The target is a bacterial nucleic acid-binding protein.

Target sequence: MIVVSDTSPINNLAAINQLHLLQQLYEIVFIPEAVYRELTEPDFPVAGSIEVQTLDWIQTRTVTNRTVIKALADELDKGEAEAIALALELGADQVLIDERRGRRIAARLNLRYTGILGILVEAKNRGLISEVKPLLDALIDRAGFWVAAPLYSSVLQIVDEEKNKPPQD

Starting binder: MNIVQYLALIIKNAGLTESEYKEAMVILAVLAQMHSDALEEGASQKEADDTYEQNTIRMIEEIIARR

Backbone model:
Amino acid sequence: MIVVSDTSPINNLAAINQLHLLQQLYEIVFIPEAVYRELTEPDFPVAGSIEVQTLDWIQTRTVTNRTVIKALADELDKGEAEAIALALELGADQVLIDERRGRRIAARLNLRYTGILGILVEAKNRGLISEVKPLLDALIDRAGFWVAAPLYSSVLQIVDEEKNKPPQD
Amino acid sequence: MNIVQYLALIIKNAGLTESEYKEAMVILAVLAQMHSDALEEGASQKEADDTYEQNTIRMIEEIIARR
Repeated sequence: MIVVSDTSPINNLAAINQLHLLQQLYEIVFIPEAVYRELTEPDFPVAGSIEVQTLDWIQTRTVTNRTVIKALADELDKGEAEAIALALELGADQVLIDERRGRRIAARLNLRYTGILGILVEAKNRGLISEVKPLLDALIDRAGFWVAAPLYSSVLQIVDEEKNKPPQD
Repeated sequence: MNIVQYLALIIKNAGLTESEYKEAMVILAVLAQMHSDALEEGASQKEADDTYEQNTIRMIEEIIARR
């Protein structure tokens, strides 16, 4: 399985000390150089920065086909454009993206994609975590992850973790 | 019944294996994100719900077709 990640899934999972889920789900995760730089170049602490420099299962790659990046430059930032370009170049099975524009472009290119919500649901389905809700709440409270209230409720319904589930007749 | 409960019930009654069901529920969560994206981009509730249902049914059909 070949999986490429944008910046946000790594940053958010690292912020809640759950980055190891990506190794458990995918074994190896590839990132483009733009994602590596976004995590490591700031002169202030960034969650995931140390991990991308030290963990051998997060592997940085250079995108060699710059034509795709140029074609996407008007719609996407560098990290997203390079992640999608790397995914196409490697024949990736999936790209990890947590921004609406990136998801729209991945869908248009017939790239399989998921964001953090799909990662947490799959982790529960594989028995890697017992509940999604505590981790989703940690993302909101500690990582600044934003999710619309209806989407939050939908995810908890999907995993059967609703707080005030009505009685069934 | 809300849209997620309705679609989860459709999946449950589709005669999927346990492995297929787990795959379908992960995809349902990805489709929930697409539904939320559509609403943020100005789709009506009905348009977003109809697309969510259509994509869920198509996903079930694709899973069964792989047999």

Every structure and outcome here is a computer prediction, with binding judged by a model's score for the interface and never measured.

The first step makes the binder replacements K22R+Q33R+E41A, all in helix 2. In the starting design, K22 has a backbone hydrogen bond to target N125, Q33 rests against target R103, and E41 forms salt bridges with target R100 and R104. Computed binding goes down sharply, so the start remains the running best. The binder sits differently, with R22 against target H20 and neither R33 nor A41 in steady contact. Losing the acid that paired with the arginines may have helped unseat it.

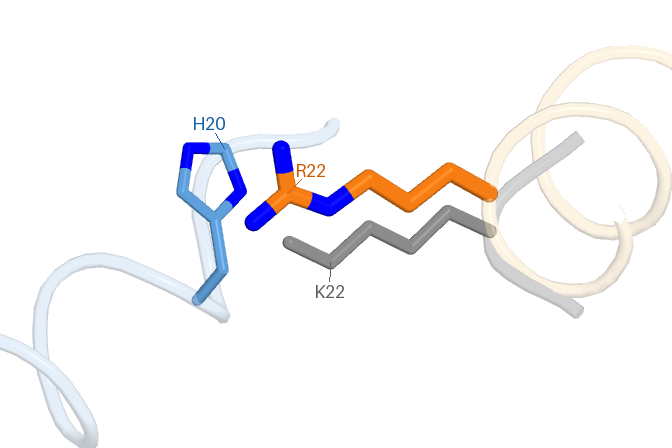
K22R near target H20, with the old binder laid onto the new pose, the old side chain gray, the new one orange and the target blue. Throughout, dashed lines are the polar contacts of just the one model drawn; the text follows the consensus of the predictions, so the two can differ.

Step 2 is V4S+Q5H+Q33V. In helix 1, V4 lies against target S154, Q157 and I158, and Q5 grazes Q157, while Q33 in helix 2 meets target R103. The variant is far inferior by the score. It cannot be placed reliably, so its contacts offer no explanation, though serine would supply less nonpolar surface than V4.

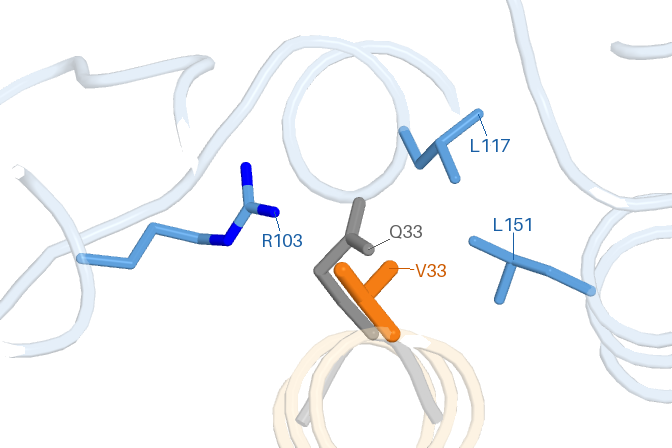
Q33V overlaid on the earlier pose, with target R103, L117 and L151.

M25L+A43V+T56V changes a methionine that touches target I158 and two residues with no steady hold on the target. Computed binding is essentially unchanged, and the start is kept. L25 still meets I158, although binder A29 loses contact with target V121. Leucine appears to be an adequate hydrophobic substitute here.

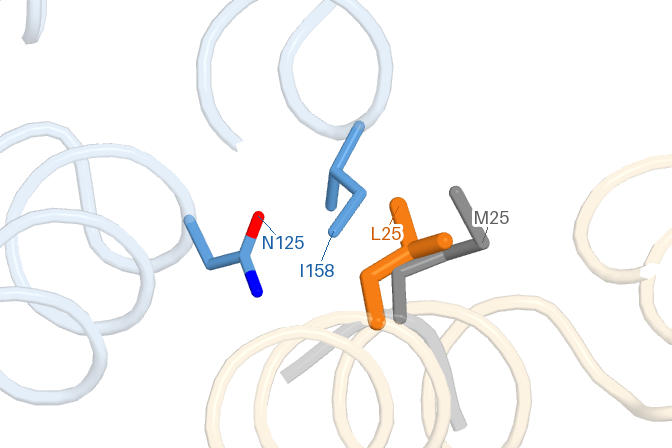
M25L beside target N125 and I158.

In N2Y+K22L+D37R, the outgoing N2 and K22 hydrogen-bond to target Q157 and N125 respectively, and D37 lies against target R100 while pairing with R103. By the score, the result is much inferior. The binder adopts another pose, where Y2 and L22 have no lasting partners and R37 pairs with target E75, close to the like charge of R101. A positive side chain is probably unwelcome among the arginines of the original site.

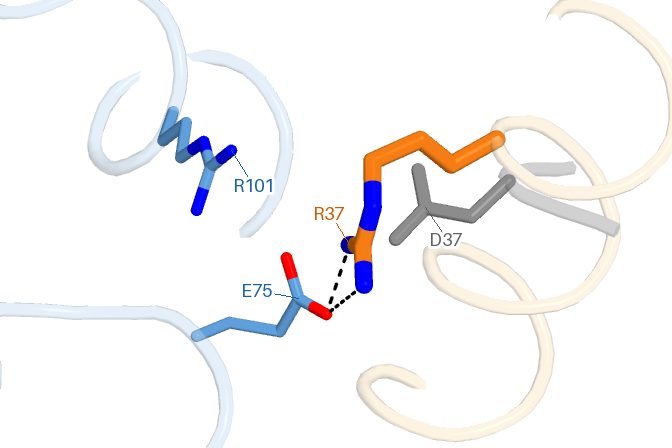
D37R with target E75 and R101, the binders superimposed.

Step 5, K22Q+V26A+Q33M, replaces the lysine at target N125, a valine nestled against target V121, E122 and N125, and the glutamine at target R103. Computed binding drops a long way. Q22 preserves the lysine's contacts and M33 reaches target T114, L117 and L151, but A26 only brushes V121 and N125. The lost valine packing may outweigh whatever methionine adds.

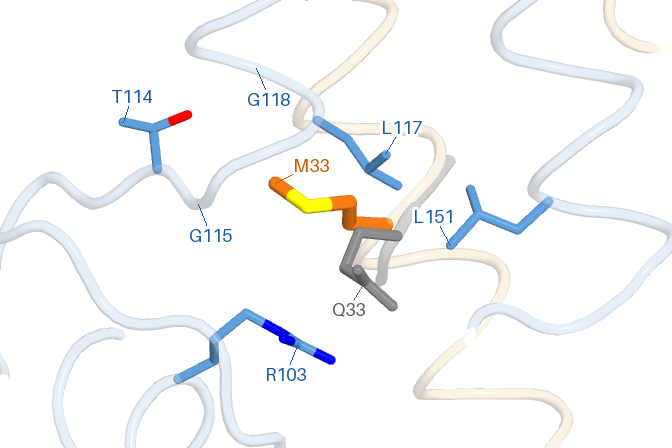
Q33M among target R103, T114, L117 and L151.

V26K+Q33Y+S36I again alters the valine beside target V121 and the glutamine on target R103, along with a serine touching target L151. This design is far inferior to the running best by the score. No dependable pose emerges. All three side chains grow, so crowding is one possible cause.

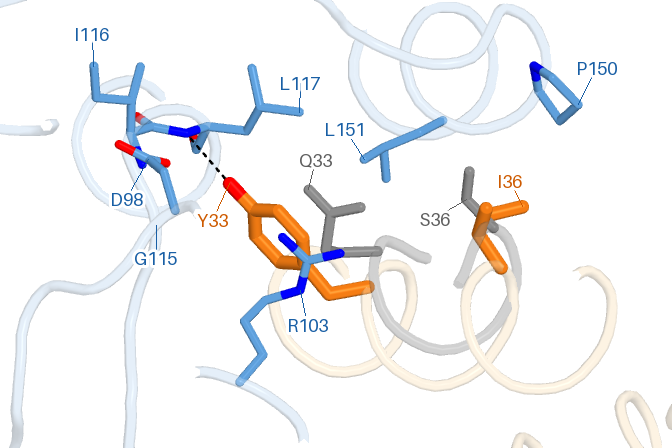
Q33Y+S36I with nearby target residues, including R103, L117 and L151.

Next comes V26N+L28F+D37Q. V26 contacts target V121, E122 and N125, L28 leans on target I158, and D37 makes a salt bridge with target R103. There is a large fall in computed binding, and the binder's placement becomes uncertain. Making a packed valine polar while neutralizing an acid could weaken separate parts of the interface at once.

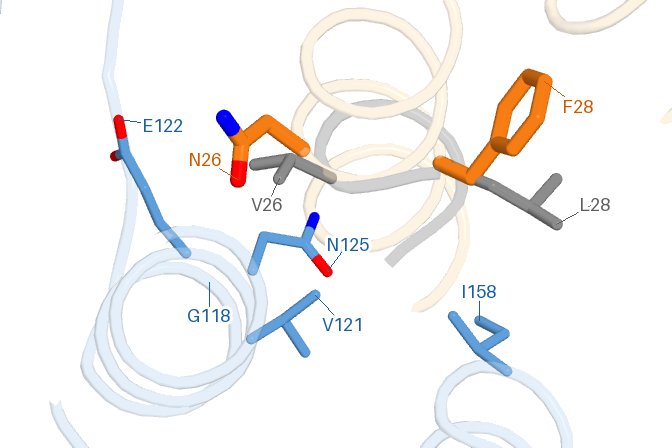
V26N+L28F overlaid on the earlier pose, near target V121, E122, N125 and I158.

Step 8 tries N2Q+L28F+A29E, where N2 bonds to target Q157, L28 touches target I158, and the small A29 fits against target V121 and I158. The score rates it much inferior. In a different pose, Q2 has no steady partner, F28 meets target S154 and I158, and E29 pairs with target R103 while touching L151. A carboxylate is costly to bury among hydrophobic groups, which may explain the rearrangement.

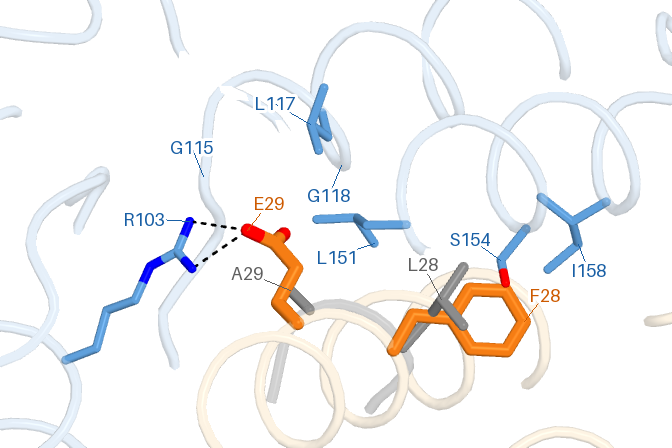
L28F+A29E with target R103, L151, S154 and I158, the binders superimposed.

M25Y+A29I+S36I enlarges three side chains: M25 at target I158, A29 at target V121 and I158, and S36 at target L151. Computed binding goes down steeply. The model settles on no trustworthy arrangement, so it is only a guess that this face of helix 2 lacks room for so much bulk.

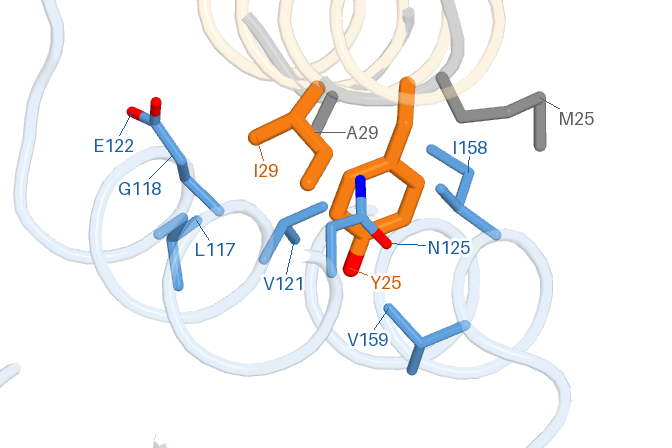
M25Y+A29I overlaid on the earlier pose, near target L117, V121, N125 and I158.

With A29I+Q33S+E41D, the changes fall on the alanine beside target V121 and I158, the glutamine on target R103, and the glutamate paired with target R100 and R104. The variant proves far inferior by the score. Yet I29 contacts target L117, V121, V155 and I158, S33 still touches R103, and D41 keeps the salt bridges. Binder K22 also gains a hydrogen bond to the backbone of target N125, and binder V30 meets target T114. These contacts do not explain the loss.

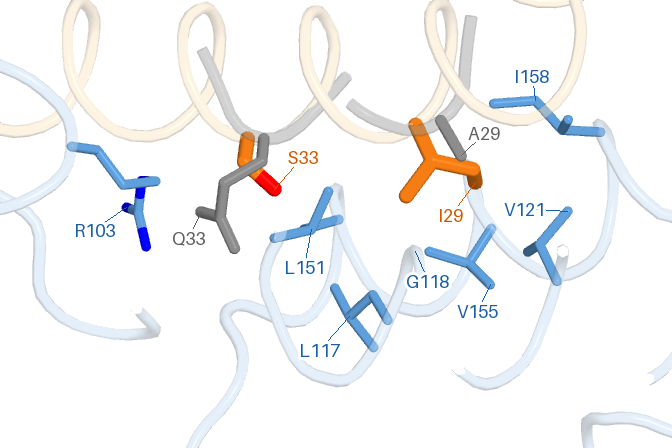
A29I+Q33S among target R103, L117, V121, V155 and I158.

Step 11 is L28V+A29Y+E41H. Both L28 and A29 touch target I158, A29 also touches target V121, and E41 pairs with target R100 and R104. Computed binding is greatly reduced, with no reliable pose to inspect. Tyrosine may be too large for the alanine's space, and histidine cannot provide the glutamate's negative charge.

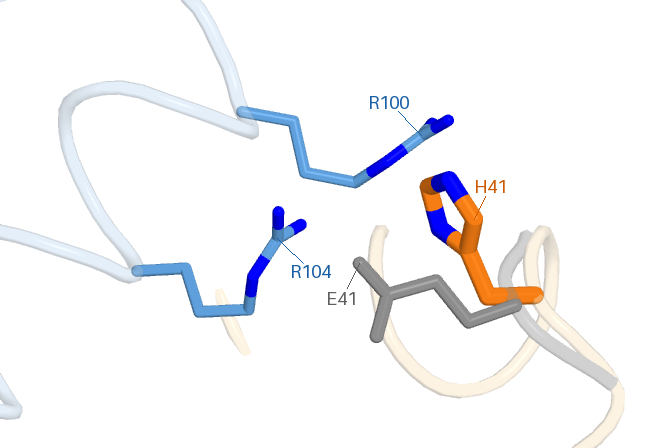
E41H overlaid on the earlier pose, with target R100 and R104.

V4L+Q5L+M25Q involves the valine against target S154, Q157 and I158, the glutamine skimming Q157, and the methionine on I158. It is inferior by the score. L4 retains the valine's partners, L5 has no steady one, and Q25 hydrogen-bonds to the backbone of I158. Elsewhere, binder N2 loses its bond to Q157 and binder A29 parts from target V121. The new polar contact may not repay these losses and the missing methionine packing.

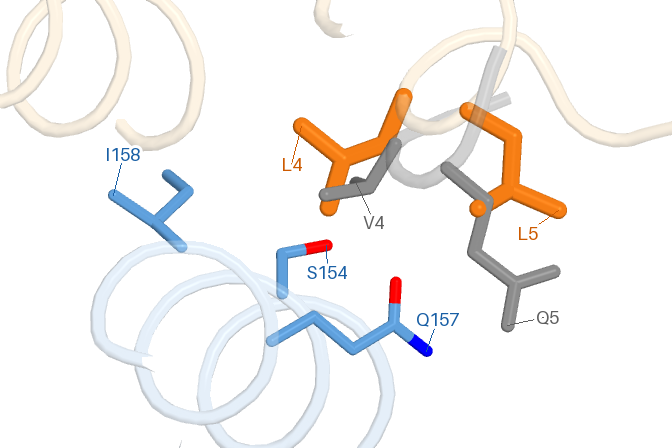
V4L+Q5L beside target S154, Q157 and I158.

In step 13, K22S+M34Y+D37W, the lysine sits at target N125, the methionine just reaches target Y113, and the aspartate engages target R100 and R103. Computed binding goes down, leaving the start as the running best. The binder is repositioned: Y34 hydrogen-bonds to the backbone of target A71 and L72, W37 lies against target E75, R101, R104 and I105, and S22 has no steady contact. The aromatic rings seem to favor another surface without making up for the original contacts.

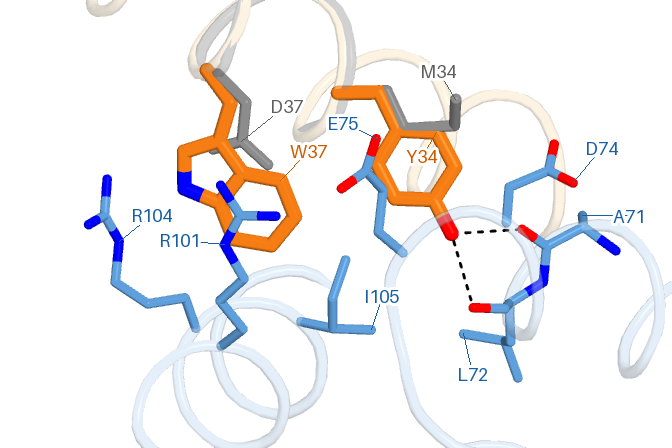
M34Y+D37W near target A71, L72, E75, R101 and I105, the binders superimposed.

N2T+M25L+L28W replaces the asparagine bonded to target Q157 and two hydrophobic residues on target I158. Computed binding goes up, and this variant becomes the running best. T2 only grazes Q157, while L25 and W28 both rest on I158. Binder K22 gains a hydrogen bond to the backbone of target N125, but binder V4 loses I158 and binder A29 loses target V121. The fit around I158 may have improved, though no single replacement can be credited, and M25L brought no evident gain in step 3.

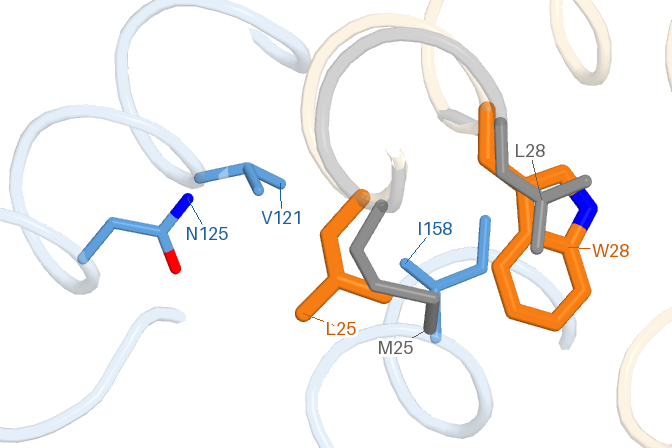
M25L+L28W with target V121, N125 and I158.

Built on that design, A8I+I27E+W28L changes two residues that lack steady target contact and returns the tryptophan on target I158 to leucine. The result is superior by the score and is carried forward as the running best. I8 now reaches target Q157 and I158, E27 forms a salt bridge with target R112, and L28 still touches I158. Binder T2 hydrogen-bonds to Q157, binder Q5 settles against it, and binder V4 regains I158. Added packing and a new charge pair plausibly both help, and tryptophan is evidently dispensable in this combination.

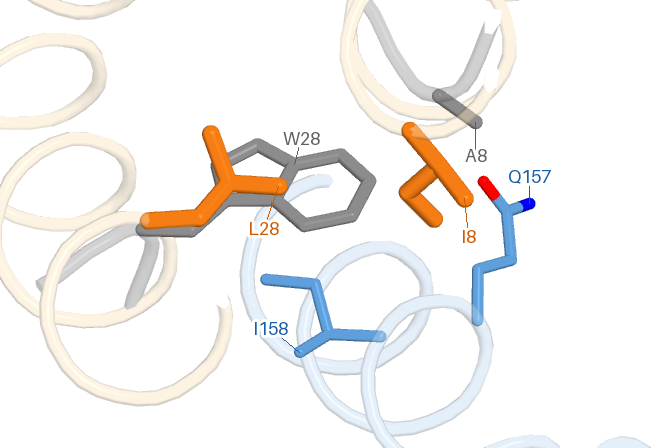
A8I+W28L beside target Q157 and I158.

Step 16 applies A32W+Q33W+D37Y to the new running best. A32 lightly touches target L151 and I158, Q33 meets target R103, and D37 engages target R100 and R103. Computed binding falls heavily, and the pose is unresolved. Three aromatic rings could overcrowd this stretch of helix, and tyrosine gives up the aspartate's charge.

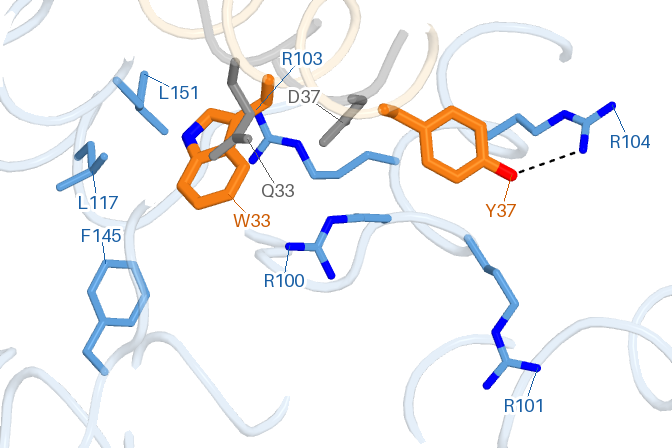
Q33W+D37Y with nearby target residues, including R100, R103, L117 and L151.

T2Y+V4A+S36Y alters the threonine bonded to target Q157, the valine on target S154, Q157 and I158, and the serine at target L151. The score places it far below the running best. Y2 has no steady contact, A4 keeps only S154, and Y36 lies against target W146 and A148, while binder E40 loses its contact with W146. A looser hold near the binder's N-terminus is a likely contributor.

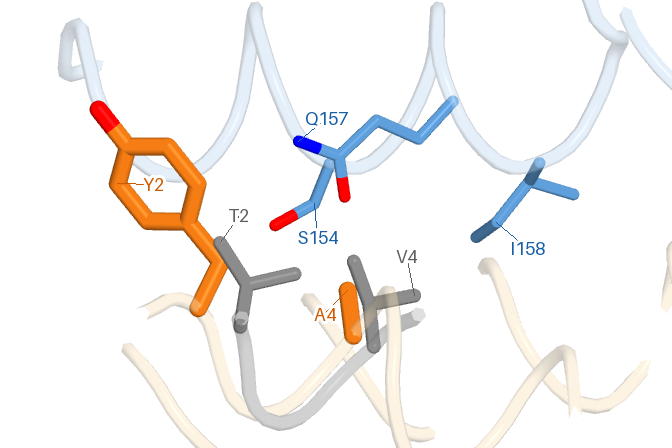
T2Y+V4A beside target S154, Q157 and I158.

In Q5R+D37Q+E41D, the old Q5 rests on target Q157, D37 pairs with target R103, and E41 pairs with target R100 and R104. Computed binding goes down by a wide margin. The pose shifts and none of the new residues holds a steady contact. Binder Q33 also leaves R103, and binder E40 loses its salt bridge to R100. Neutralizing one acid and shortening another probably loosens the attachment to the arginines.

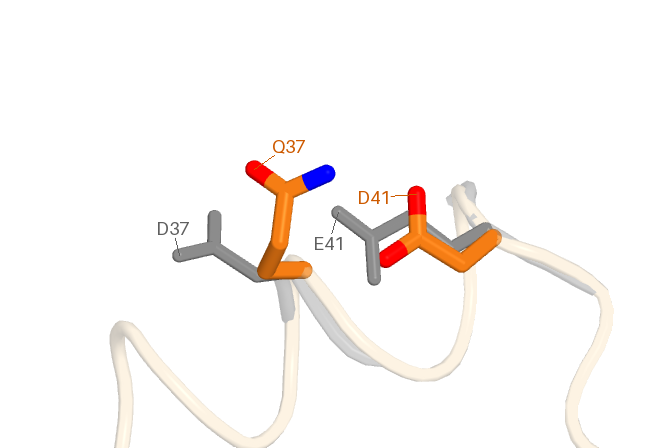
D37Q+E41D with the binders superimposed and no target residue near enough to draw.

Step 19 is V4Q+E40Q+E41Y. V4 contacts target S154, Q157 and I158, E40 pairs with target R100 and touches W146, and E41 pairs with target R100 and R104. This variant is much inferior by the score. Q4 keeps the valine's neighbors, Q40 hydrogen-bonds to R100, and Y41 lies against R100 and R104. Binder T2 and Q5 lose Q157, and binder Q33 trades target R103 for L151. Touching the arginines seems a poor substitute for balancing their charge, although V4Q may share the blame.

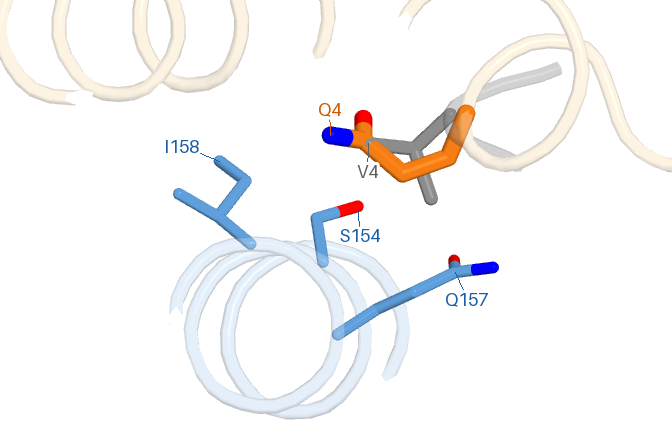
V4Q beside target S154, Q157 and I158.

The best design overall comes from step 15. It differs from the start by N2T+A8I+M25L+I27E, is far superior to it by the score, and has a confidently predicted interface.

Final binder: MTIVQYLILIIKNAGLTESEYKEALVELAVLAQMHSDALEEGASQKEADDTYEQNTIRMIEEIIARR

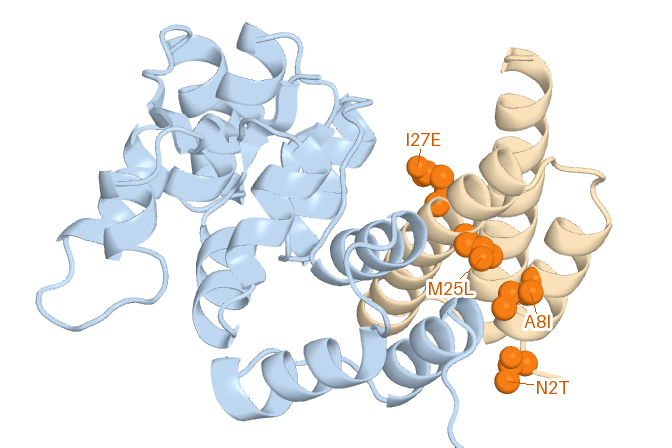
The whole final complex, with the target pale blue, the binder pale orange and the side chains that differ from the start as orange spheres.

The predictions favor a binder that gathers hydrophobic side chains around target I158 and offers acids to the target's arginines. Because replacements always come in groups, preferences at single positions are inferences. Binder V4, I8, L25 and L28 provide the aliphatic cluster at I158, with binder T2 and Q5 adding polar side chains beside target Q157. Along helix 2, binder V26 covers target V121 and E122, V30 meets target Y113 and T114, and K22 contacts target N125. Binder D37, E40 and E41 supply negative charge to target R100, R103 and R104, and binder E27 does the same for target R112.

The predictions also favor keeping binder A29 and S36 small and retaining Q33, since every variant that changes one of them has much lower computed binding. They argue against neutralizing or reversing the acids at 37, 40 and 41, shortening E41, making V4 or V26 smaller or polar, and placing aromatic rings at binder positions 29, 33, 36 and 37.